The target is a DUF985 domain-containing protein from Actinomycetes.

Target sequence: MTDEQTPDARPARARELDLAPHPEGGWFRRVYTASHGLDTSNGRRPAATLIHFYLQQHEHAAWHRVSSDEVWLWHGPAPLDVHLGGTGEQPRTETVVRLDAPGTPGAVQQMLVPAGVWQQSVPAEADASARPEGRRLDDHGVLVSCLVTPGFDFADWQLEANTVNPG

Starting binder sequence: SDAEDDARQMVNFLRRKLAQARKAMADGDKKRAKKLKQYLAIVSKKYKQLPYYQKVPVSEATKELLRQIEEVLAQ

Predicted structure:
Amino acid sequence: MTDEQTPDARPARARELDLAPHPEGGWFRRVYTASHGLDTSNGRRPAATLIHFYLQQHEHAAWHRVSSDEVWLWHGPAPLDVHLGGTGEQPRTETVVRLDAPGTPGAVQQMLVPAGVWQQSVPAEADASARPEGRRLDDHGVLVSCLVTPGFDFADWQLEANTVNPG
Amino acid sequence: SDAEDDARQMVNFLRRKLAQARKAMADGDKKRAKKLKQYLAIVSKKYKQLPYYQKVPVSEATKELLRQIEEVLAQ
Repeated sequence: MTDEQTPDARPARARELDLAPHPEGGWFRRVYTASHGLDTSNGRRPAATLIHFYLQQHEHAAWHRVSSDEVWLWHGPAPLDVHLGGTGEQPRTETVVRLDAPGTPGAVQQMLVPAGVWQQSVPAEADASARPEGRRLDDHGVLVSCLVTPGFDFADWQLEANTVNPG
Repeated sequence: SDAEDDARQMVNFLRRKLAQARKAMADGDKKRAKKLKQYLAIVSKKYKQLPYYQKVPVSEATKELLRQIEEVLAQ
């Protein structure tokens, strides 16, 4: 039962890491679920979950929020702007945090999005001089890991649907 | 598996949103119904795009849920 019914049209990086489409946009796969659980106001959850998450240069993670803390860990190669949109009923950008390579002025390699804070993630244009020969020419996207604690569940998730990429 | 857990959570989410959408429609709350239909469209499309092996086994209840979502989205 490994035969697929349709050709695999995923971006090369998503195919390599076996990532699936995320409802926010982009591509993800859960790679770790903690064996210990925690009780939360929305039910029992794993203590933590971790995903790989990938965005092509034209994609974005739509405005969303979760009831847990989320840590973004940058793997590159493109920079990623994480927009923090407050805790109100509707998001709007209040702060932008740039994830990028170590040594890049004004950038970090990991960041916390506190529980309940709206977030939107948008790849930034990669510096052409930072793409040495031997890298894939079509890989202008960005891979991250996202750690969520207590662990992620769609019951804790809210999406601003009108900000989702059409395709 | 971890991937199967995500698929199951999407199904549970869709079931909840379908019930909420039907209630909003019955109440005449067109704005709320429209937002709930957007959730149904987005998440059901992404669920269908998941690799086959992440969704095994697809129950008869899940197949019926997807049919009902299609009916609601067509209205």

Every structure and binding effect described here is a computed prediction, and nothing has been measured.

What happens on changing glutamine 49 to methionine, in the binder's second helix?

Prediction: Binding is essentially unchanged. Gln49 only grazes target Pro21, whereas the less polar methionine rests against its ring. Binder Leu50 also gains contact with target Ala20, and binder Tyr53 with target Arg10 and Pro21. The extra packing brings no clear benefit, so the starting design remains the current lead.

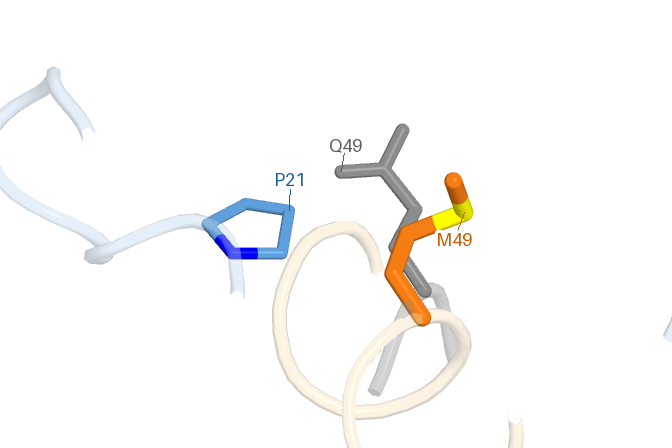
Glutamine 49 to methionine beside target Pro21, with the old side chain in gray, the new one in orange and the target in blue. The close-ups each come from a single predicted structure, whose polar contacts are dashed; the discussion ignores those that don't recur across predictions.

What about aspartate 6 to glutamate in the binder's first helix, together with glutamine 49 to tyrosine?

Prediction: Modelled affinity is much lower. In the current lead, Asp6 lies against target Phe28 and forms a salt bridge with target Arg30. Glutamate keeps the charge but adds length, and tyrosine adds bulk near target Pro21. Either might disturb the fit, but this candidate cannot be placed reliably on the target, so the cause is uncertain.

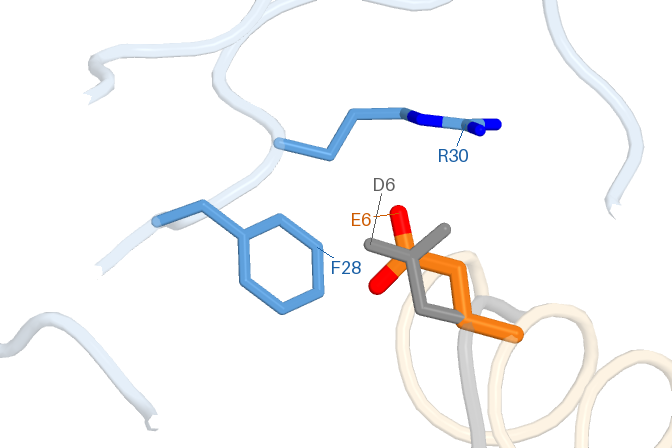
Aspartate 6 to glutamate, with target Phe28 and Arg30.

How does a candidate fare with glutamine 38 to phenylalanine and tyrosine 53 to leucine, both in the second helix?

Prediction: Binding is reduced. Phe38 keeps glutamine's contact with target Ala161 and also reaches target Leu159 and Pro166, but binder Ile42 loses target Ala161 and Val164. Leu53 has no lasting partner, and tyrosine's hydrogen bond to target Asp18 is gone. These losses may outweigh what the new ring adds.

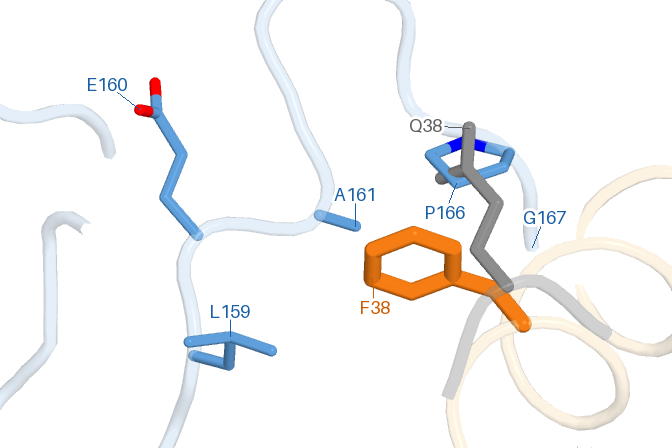
Glutamine 38 to phenylalanine, with target Leu159, Ala161 and Pro166.

What is the effect of leucine 50 to phenylalanine, in the second helix?

Prediction: Computed affinity is much higher, and this candidate becomes the current lead. Leu50 only brushes target Ala20 and Pro21, while Phe50 settles against target Ala20 and Phe28. The larger, flat ring probably fills this nonpolar patch better. Binder Tyr52 also gains a hydrogen bond to the backbone of target Thr6, although binder Asp6, Tyr39 and Ile42 each give up some packing.

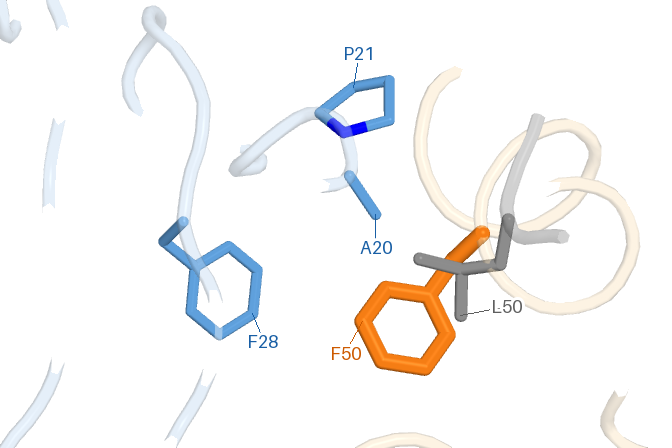
Leucine 50 to phenylalanine, with target Ala20, Pro21 and Phe28.

What if the second helix takes isoleucine 42 to glutamate and glutamine 49 to leucine?

Prediction: The pair lowers the expected affinity. Ile42 sits against target Ala161 and Val164, a nonpolar surface likely to suit a charged side chain poorly. The binder shifts, Glu42 meets target Pro166 instead, and Leu49 lacks glutamine's contact with target Pro21. Binder Lys35 gains a hydrogen bond to target Asn162, but binder Tyr39 loses its bond to the backbone of target Leu159.

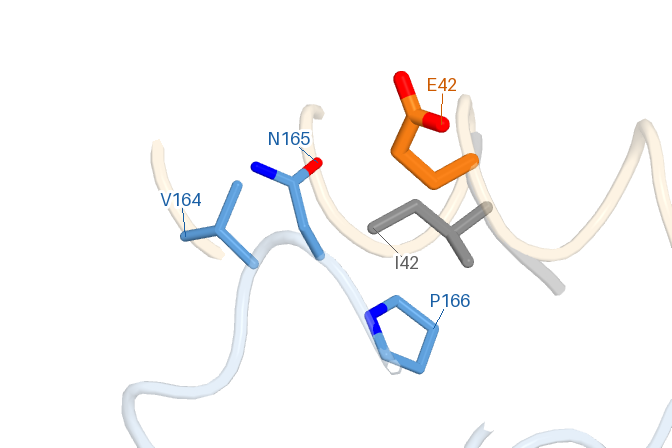
Isoleucine 42 to glutamate near target Val164, Asn165 and Pro166, with the old binder overlaid on the new pose.

What follows from aspartate 2 to leucine in the first helix, plus phenylalanine 50 to tyrosine, tyrosine 53 to asparagine and glutamine 54 to methionine in the second?

Prediction: Binding is greatly reduced. Leu2 still touches target Arg30 but lacks aspartate's hydrogen bond to target Thr33. Tyr50 keeps target Ala20 while trading Phe28 for Arg10 and Pro21. The short Asn53 loses tyrosine's packing, and Met54 drops the hydrogen bond to the backbone of target Asp18. No single change can be blamed.

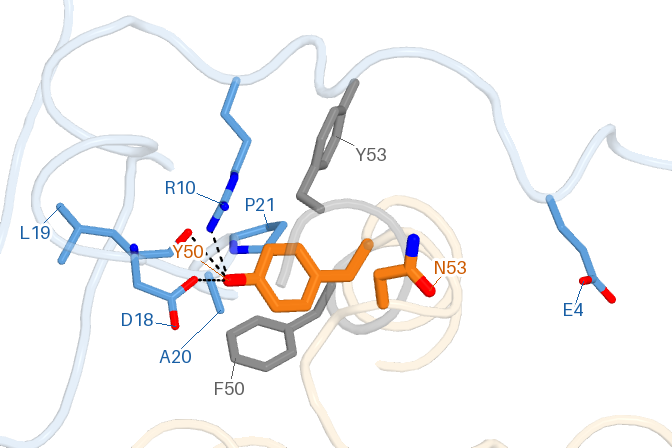
Phenylalanine 50 to tyrosine and tyrosine 53 to asparagine near target Arg10, Ala20 and Pro21, with the old binder overlaid on the new pose.

How about phenylalanine 13 to serine in the first helix, with lysine 35 to tyrosine in the second?

Prediction: Modelled affinity is lower. Phe13 leans on target Trp157, a contact that the small, polar serine does not keep. Tyr35 reaches target Ala161, where lysine has no stable partner, but binder Ile42 loses that same alanine. The new contact seems a poor exchange for the pairing of two aromatic side chains.

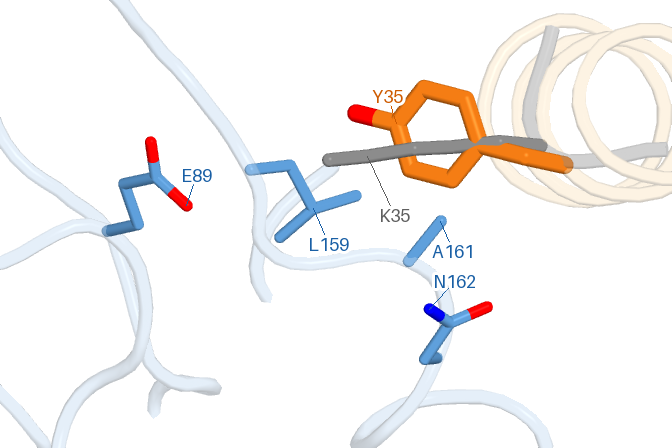
Lysine 35 to tyrosine, with target Leu159, Ala161 and Asn162.

What comes of glutamine 9 to glutamate and arginine 16 to tyrosine in the first helix, with glutamine 49 to methionine and tyrosine 52 to phenylalanine in the second?

Prediction: Binding is sharply reduced. No dependable arrangement of the complex emerges, so only the old contacts offer clues. Gln9 hydrogen-bonds to the backbone of target Phe154 and lies against target Asp153, which could repel a glutamate. Tyr52 bonds to the backbone of target Thr6, and phenylalanine has no hydroxyl to offer. Arg16 only skims the target, while Gln49 rests on target Pro21.

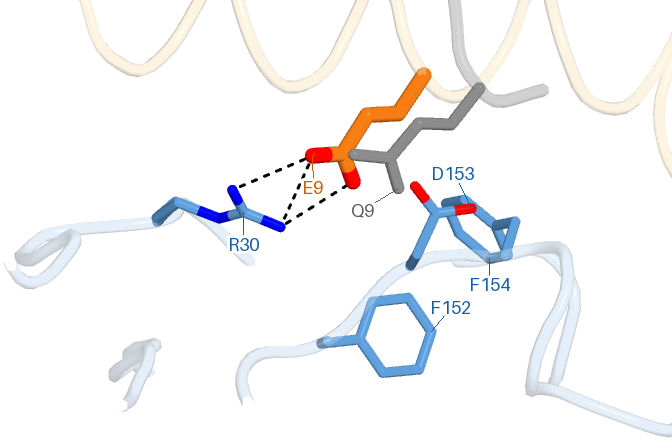
Glutamine 9 to glutamate, with target Arg30, Asp153 and Phe154.

What happens with aspartate 2 to asparagine and alanine 3 to aspartate in the first helix, glutamine 54 to leucine in the second, and alanine 61 to glutamate in the third?

Prediction: Binding is improved, and all four changes pass into the current lead. Asp3 forms a salt bridge with target Arg29, where alanine has no regular contact. Leu54 exchanges glutamine's hydrogen bond for broader packing across target Asp18, Ala20 and Arg29. Asn2 preserves the contacts with target Arg30 and Thr33, and Glu61 stays off the interface. Engaging target Arg29 through both charge and packing is a plausible explanation, though no change is tested alone.

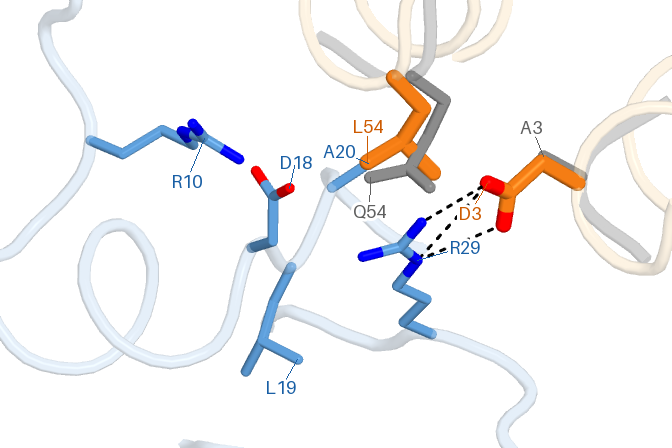
Glutamine 54 to leucine and alanine 3 to aspartate, with target Asp18, Ala20 and Arg29.

How does the binder respond to aspartate 6 to histidine and phenylalanine 50 to leucine?

Prediction: Its computed affinity is far lower. His6 touches target Phe28 but gives up the salt bridge to target Arg30. Leu50 loses target Phe28 and scarcely reaches Ala20, and binder Gln9 no longer hydrogen-bonds to target Phe154. The result fits the earlier preference for Phe50, and the missing negative charge may add to the cost.

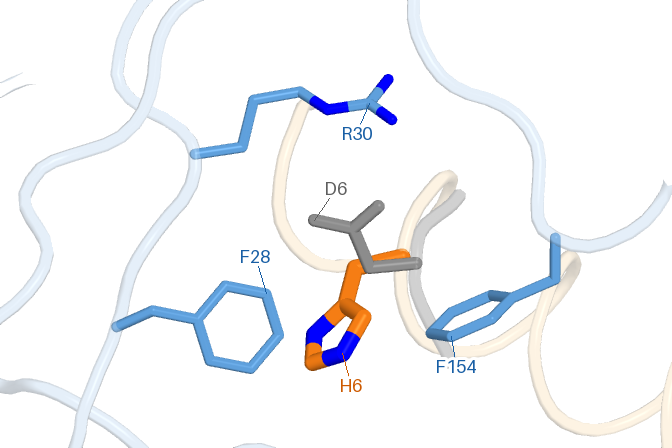
Aspartate 6 to histidine, with target Phe28, Arg30 and Phe154.

What about tyrosine 39 to isoleucine, tyrosine 52 to lysine, tyrosine 53 to asparagine and leucine 54 to lysine, all in the second helix?

Prediction: Binding is about the same, and the current lead stays. The tyrosines' contacts largely vanish, including hydrogen bonds to the target backbone at Leu159 and Thr6. Lys54 makes a salt bridge and a backbone hydrogen bond with target Asp18, but sits near the like-charged target Arg29, which loses its bridge to binder Asp3. The new bonds may compensate, although the contacts do not fully explain why so many losses are tolerated.

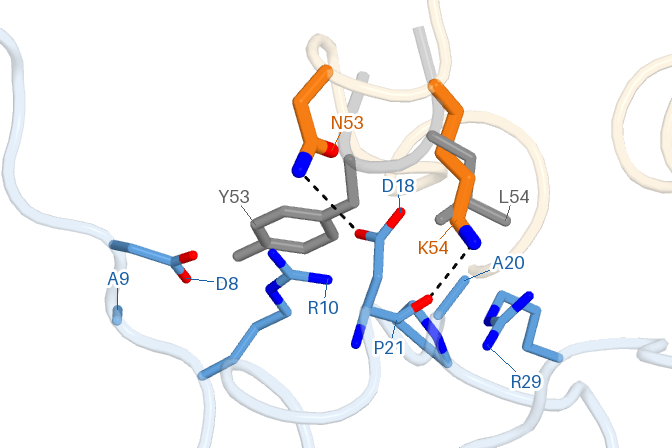
Leucine 54 to lysine and tyrosine 53 to asparagine, with target Arg10, Asp18 and Arg29.

What if glutamine 9 to serine and phenylalanine 13 to isoleucine in the first helix accompany valine 43 to lysine and glutamine 49 to leucine in the second?

Prediction: Expected affinity is much lower. The candidate's position on the target is too uncertain to read new contacts. In the current lead, Phe13 and Val43 both touch target Trp157, so these changes remove a ring and introduce a charge beside a hydrophobic residue. Serine may also be too short to reproduce glutamine's bond to target Phe154.

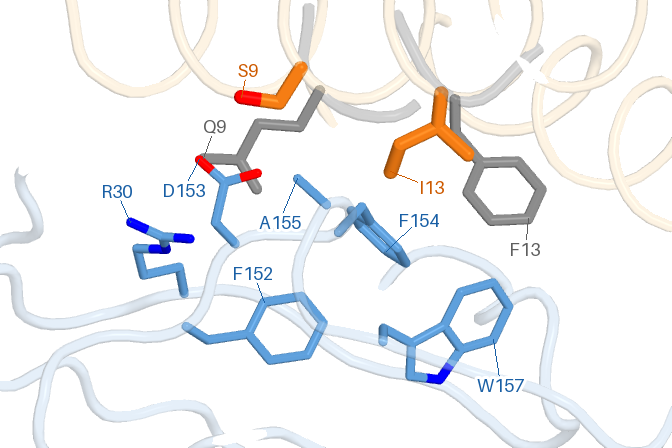
Glutamine 9 to serine and phenylalanine 13 to isoleucine near target Asp153, Phe154 and Trp157, with the candidate overlaid on the earlier pose.

What is the effect of proline 51 to threonine in the second helix and alanine 74 to lysine in the third?

Prediction: Modelled affinity is higher, making this the current lead. Neither position holds a contact with the target before or after, so the contacts give no direct explanation. Replacing proline may let the helix settle differently: binder Ile42 gains target Pro23 and Leu159, and binder Lys46 gains target Pro21, while binder Val43 lets go of target Pro23.

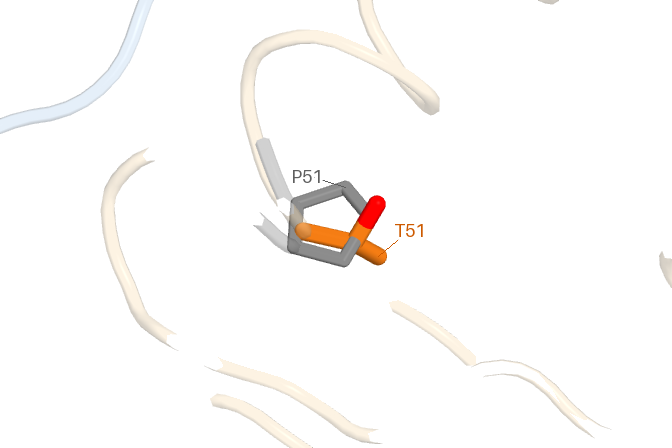
Proline 51 to threonine, with no target residue near enough to be drawn.

How does a candidate fare with phenylalanine 13 to tyrosine and, along the second helix, valine 43 to alanine, lysine 46 to tryptophan and phenylalanine 50 to leucine?

Prediction: Binding is strongly reduced. Tyr13 keeps target Trp157 but loses Phe154, Ala43 falls short of target Trp157, and Leu50 holds target Phe28 without Ala20. Trp46 still covers target Pro21, His22 and Pro23, yet lacks lysine's hydrogen bond to the His22 backbone. Several small losses probably add up.

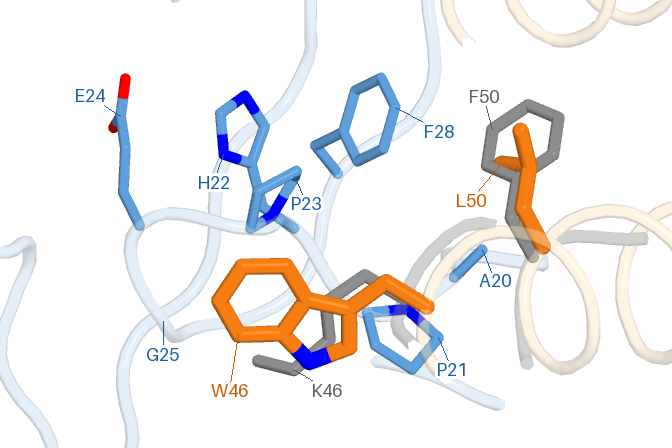
Lysine 46 to tryptophan and phenylalanine 50 to leucine, with target Ala20, Pro21, His22, Pro23 and Phe28.

What follows from lysine 46 to phenylalanine with leucine 54 to asparagine?

Prediction: Together they give a far lower computed affinity. Phe46 keeps lysine's packing and adds target Phe28, but cannot make the hydrogen bond to target His22. Asn54 bonds to target Arg29 in place of leucine's wider packing, and binder Phe50 loses target Ala20. The added ring may disturb a patch that Phe50 already fills.

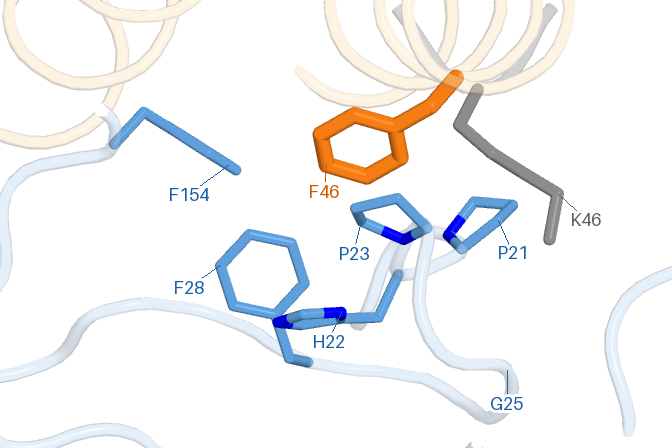
Lysine 46 to phenylalanine, with target Pro21, His22, Pro23 and Phe28.

What happens with asparagine 2 to proline, aspartate 6 to serine, phenylalanine 50 to tyrosine and leucine 54 to asparagine?

Prediction: Binding is reduced by a wide margin. Pro2 loses the hydrogen bond to target Thr33, the uncharged Ser6 loses the salt bridge to target Arg30, and Asn54 only skims the surface that leucine covers. Binder Lys46 also loses its bond to target His22. Tyr50 retains target Ala20 and Phe28, so its hydroxyl cannot be singled out as the cause.

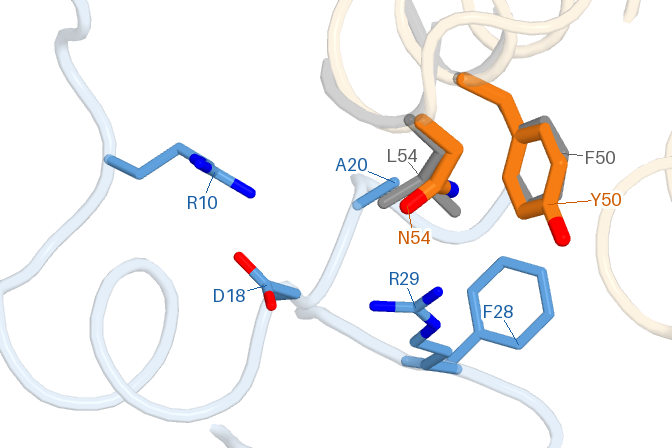
Leucine 54 to asparagine and phenylalanine 50 to tyrosine, with target Asp18, Ala20, Phe28 and Arg29.

Which design comes out best overall?

It is the candidate that adds Thr51 and Lys74 to the earlier Phe50, Asn2, Asp3, Leu54 and Glu61. Its predicted affinity is much higher than that of the starting design, and its interface is modelled with confidence.

Final binder sequence: SNDEDDARQMVNFLRRKLAQARKAMADGDKKRAKKLKQYLAIVSKKYKQFTYYLKVPVSEETKELLRQIEEVLKQ

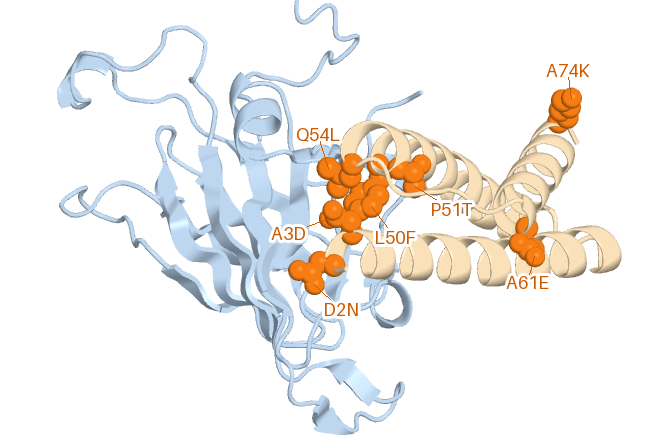
The whole final complex, with the target in pale blue, the binder in pale orange and side chains that differ from the start as orange spheres.

What does this target want from a binder?

The predictions most clearly favor phenylalanine over leucine at binder position 50, spanning target Ala20 and Phe28. Less certainly, because the changes come in groups, they favor other nonpolar side chains: binder Phe13 and Val43 against target Trp157, and binder Ile42 against target Ala161 and Val164.

Around this packing, they favor well-placed polar groups. Binder Asp6 pairs with target Arg30, while binder Asn2, Gln9 and Lys46 hydrogen-bond to target Thr33, Phe154 and His22 respectively. Binder Asp3 and Leu54 appear to suit target Arg29, although a candidate with Lys54 and without Tyr39, Tyr52 and Tyr53 does about as well. Positions off the interface can matter too, as binder Thr51 and Lys74 jointly suggest.

The predictions disfavor combinations that put a charge at binder position 42 or 43, replace Asp6, Gln9, Phe13 or Phe50, or trade the hydrogen bond of Lys46 for aromatic bulk.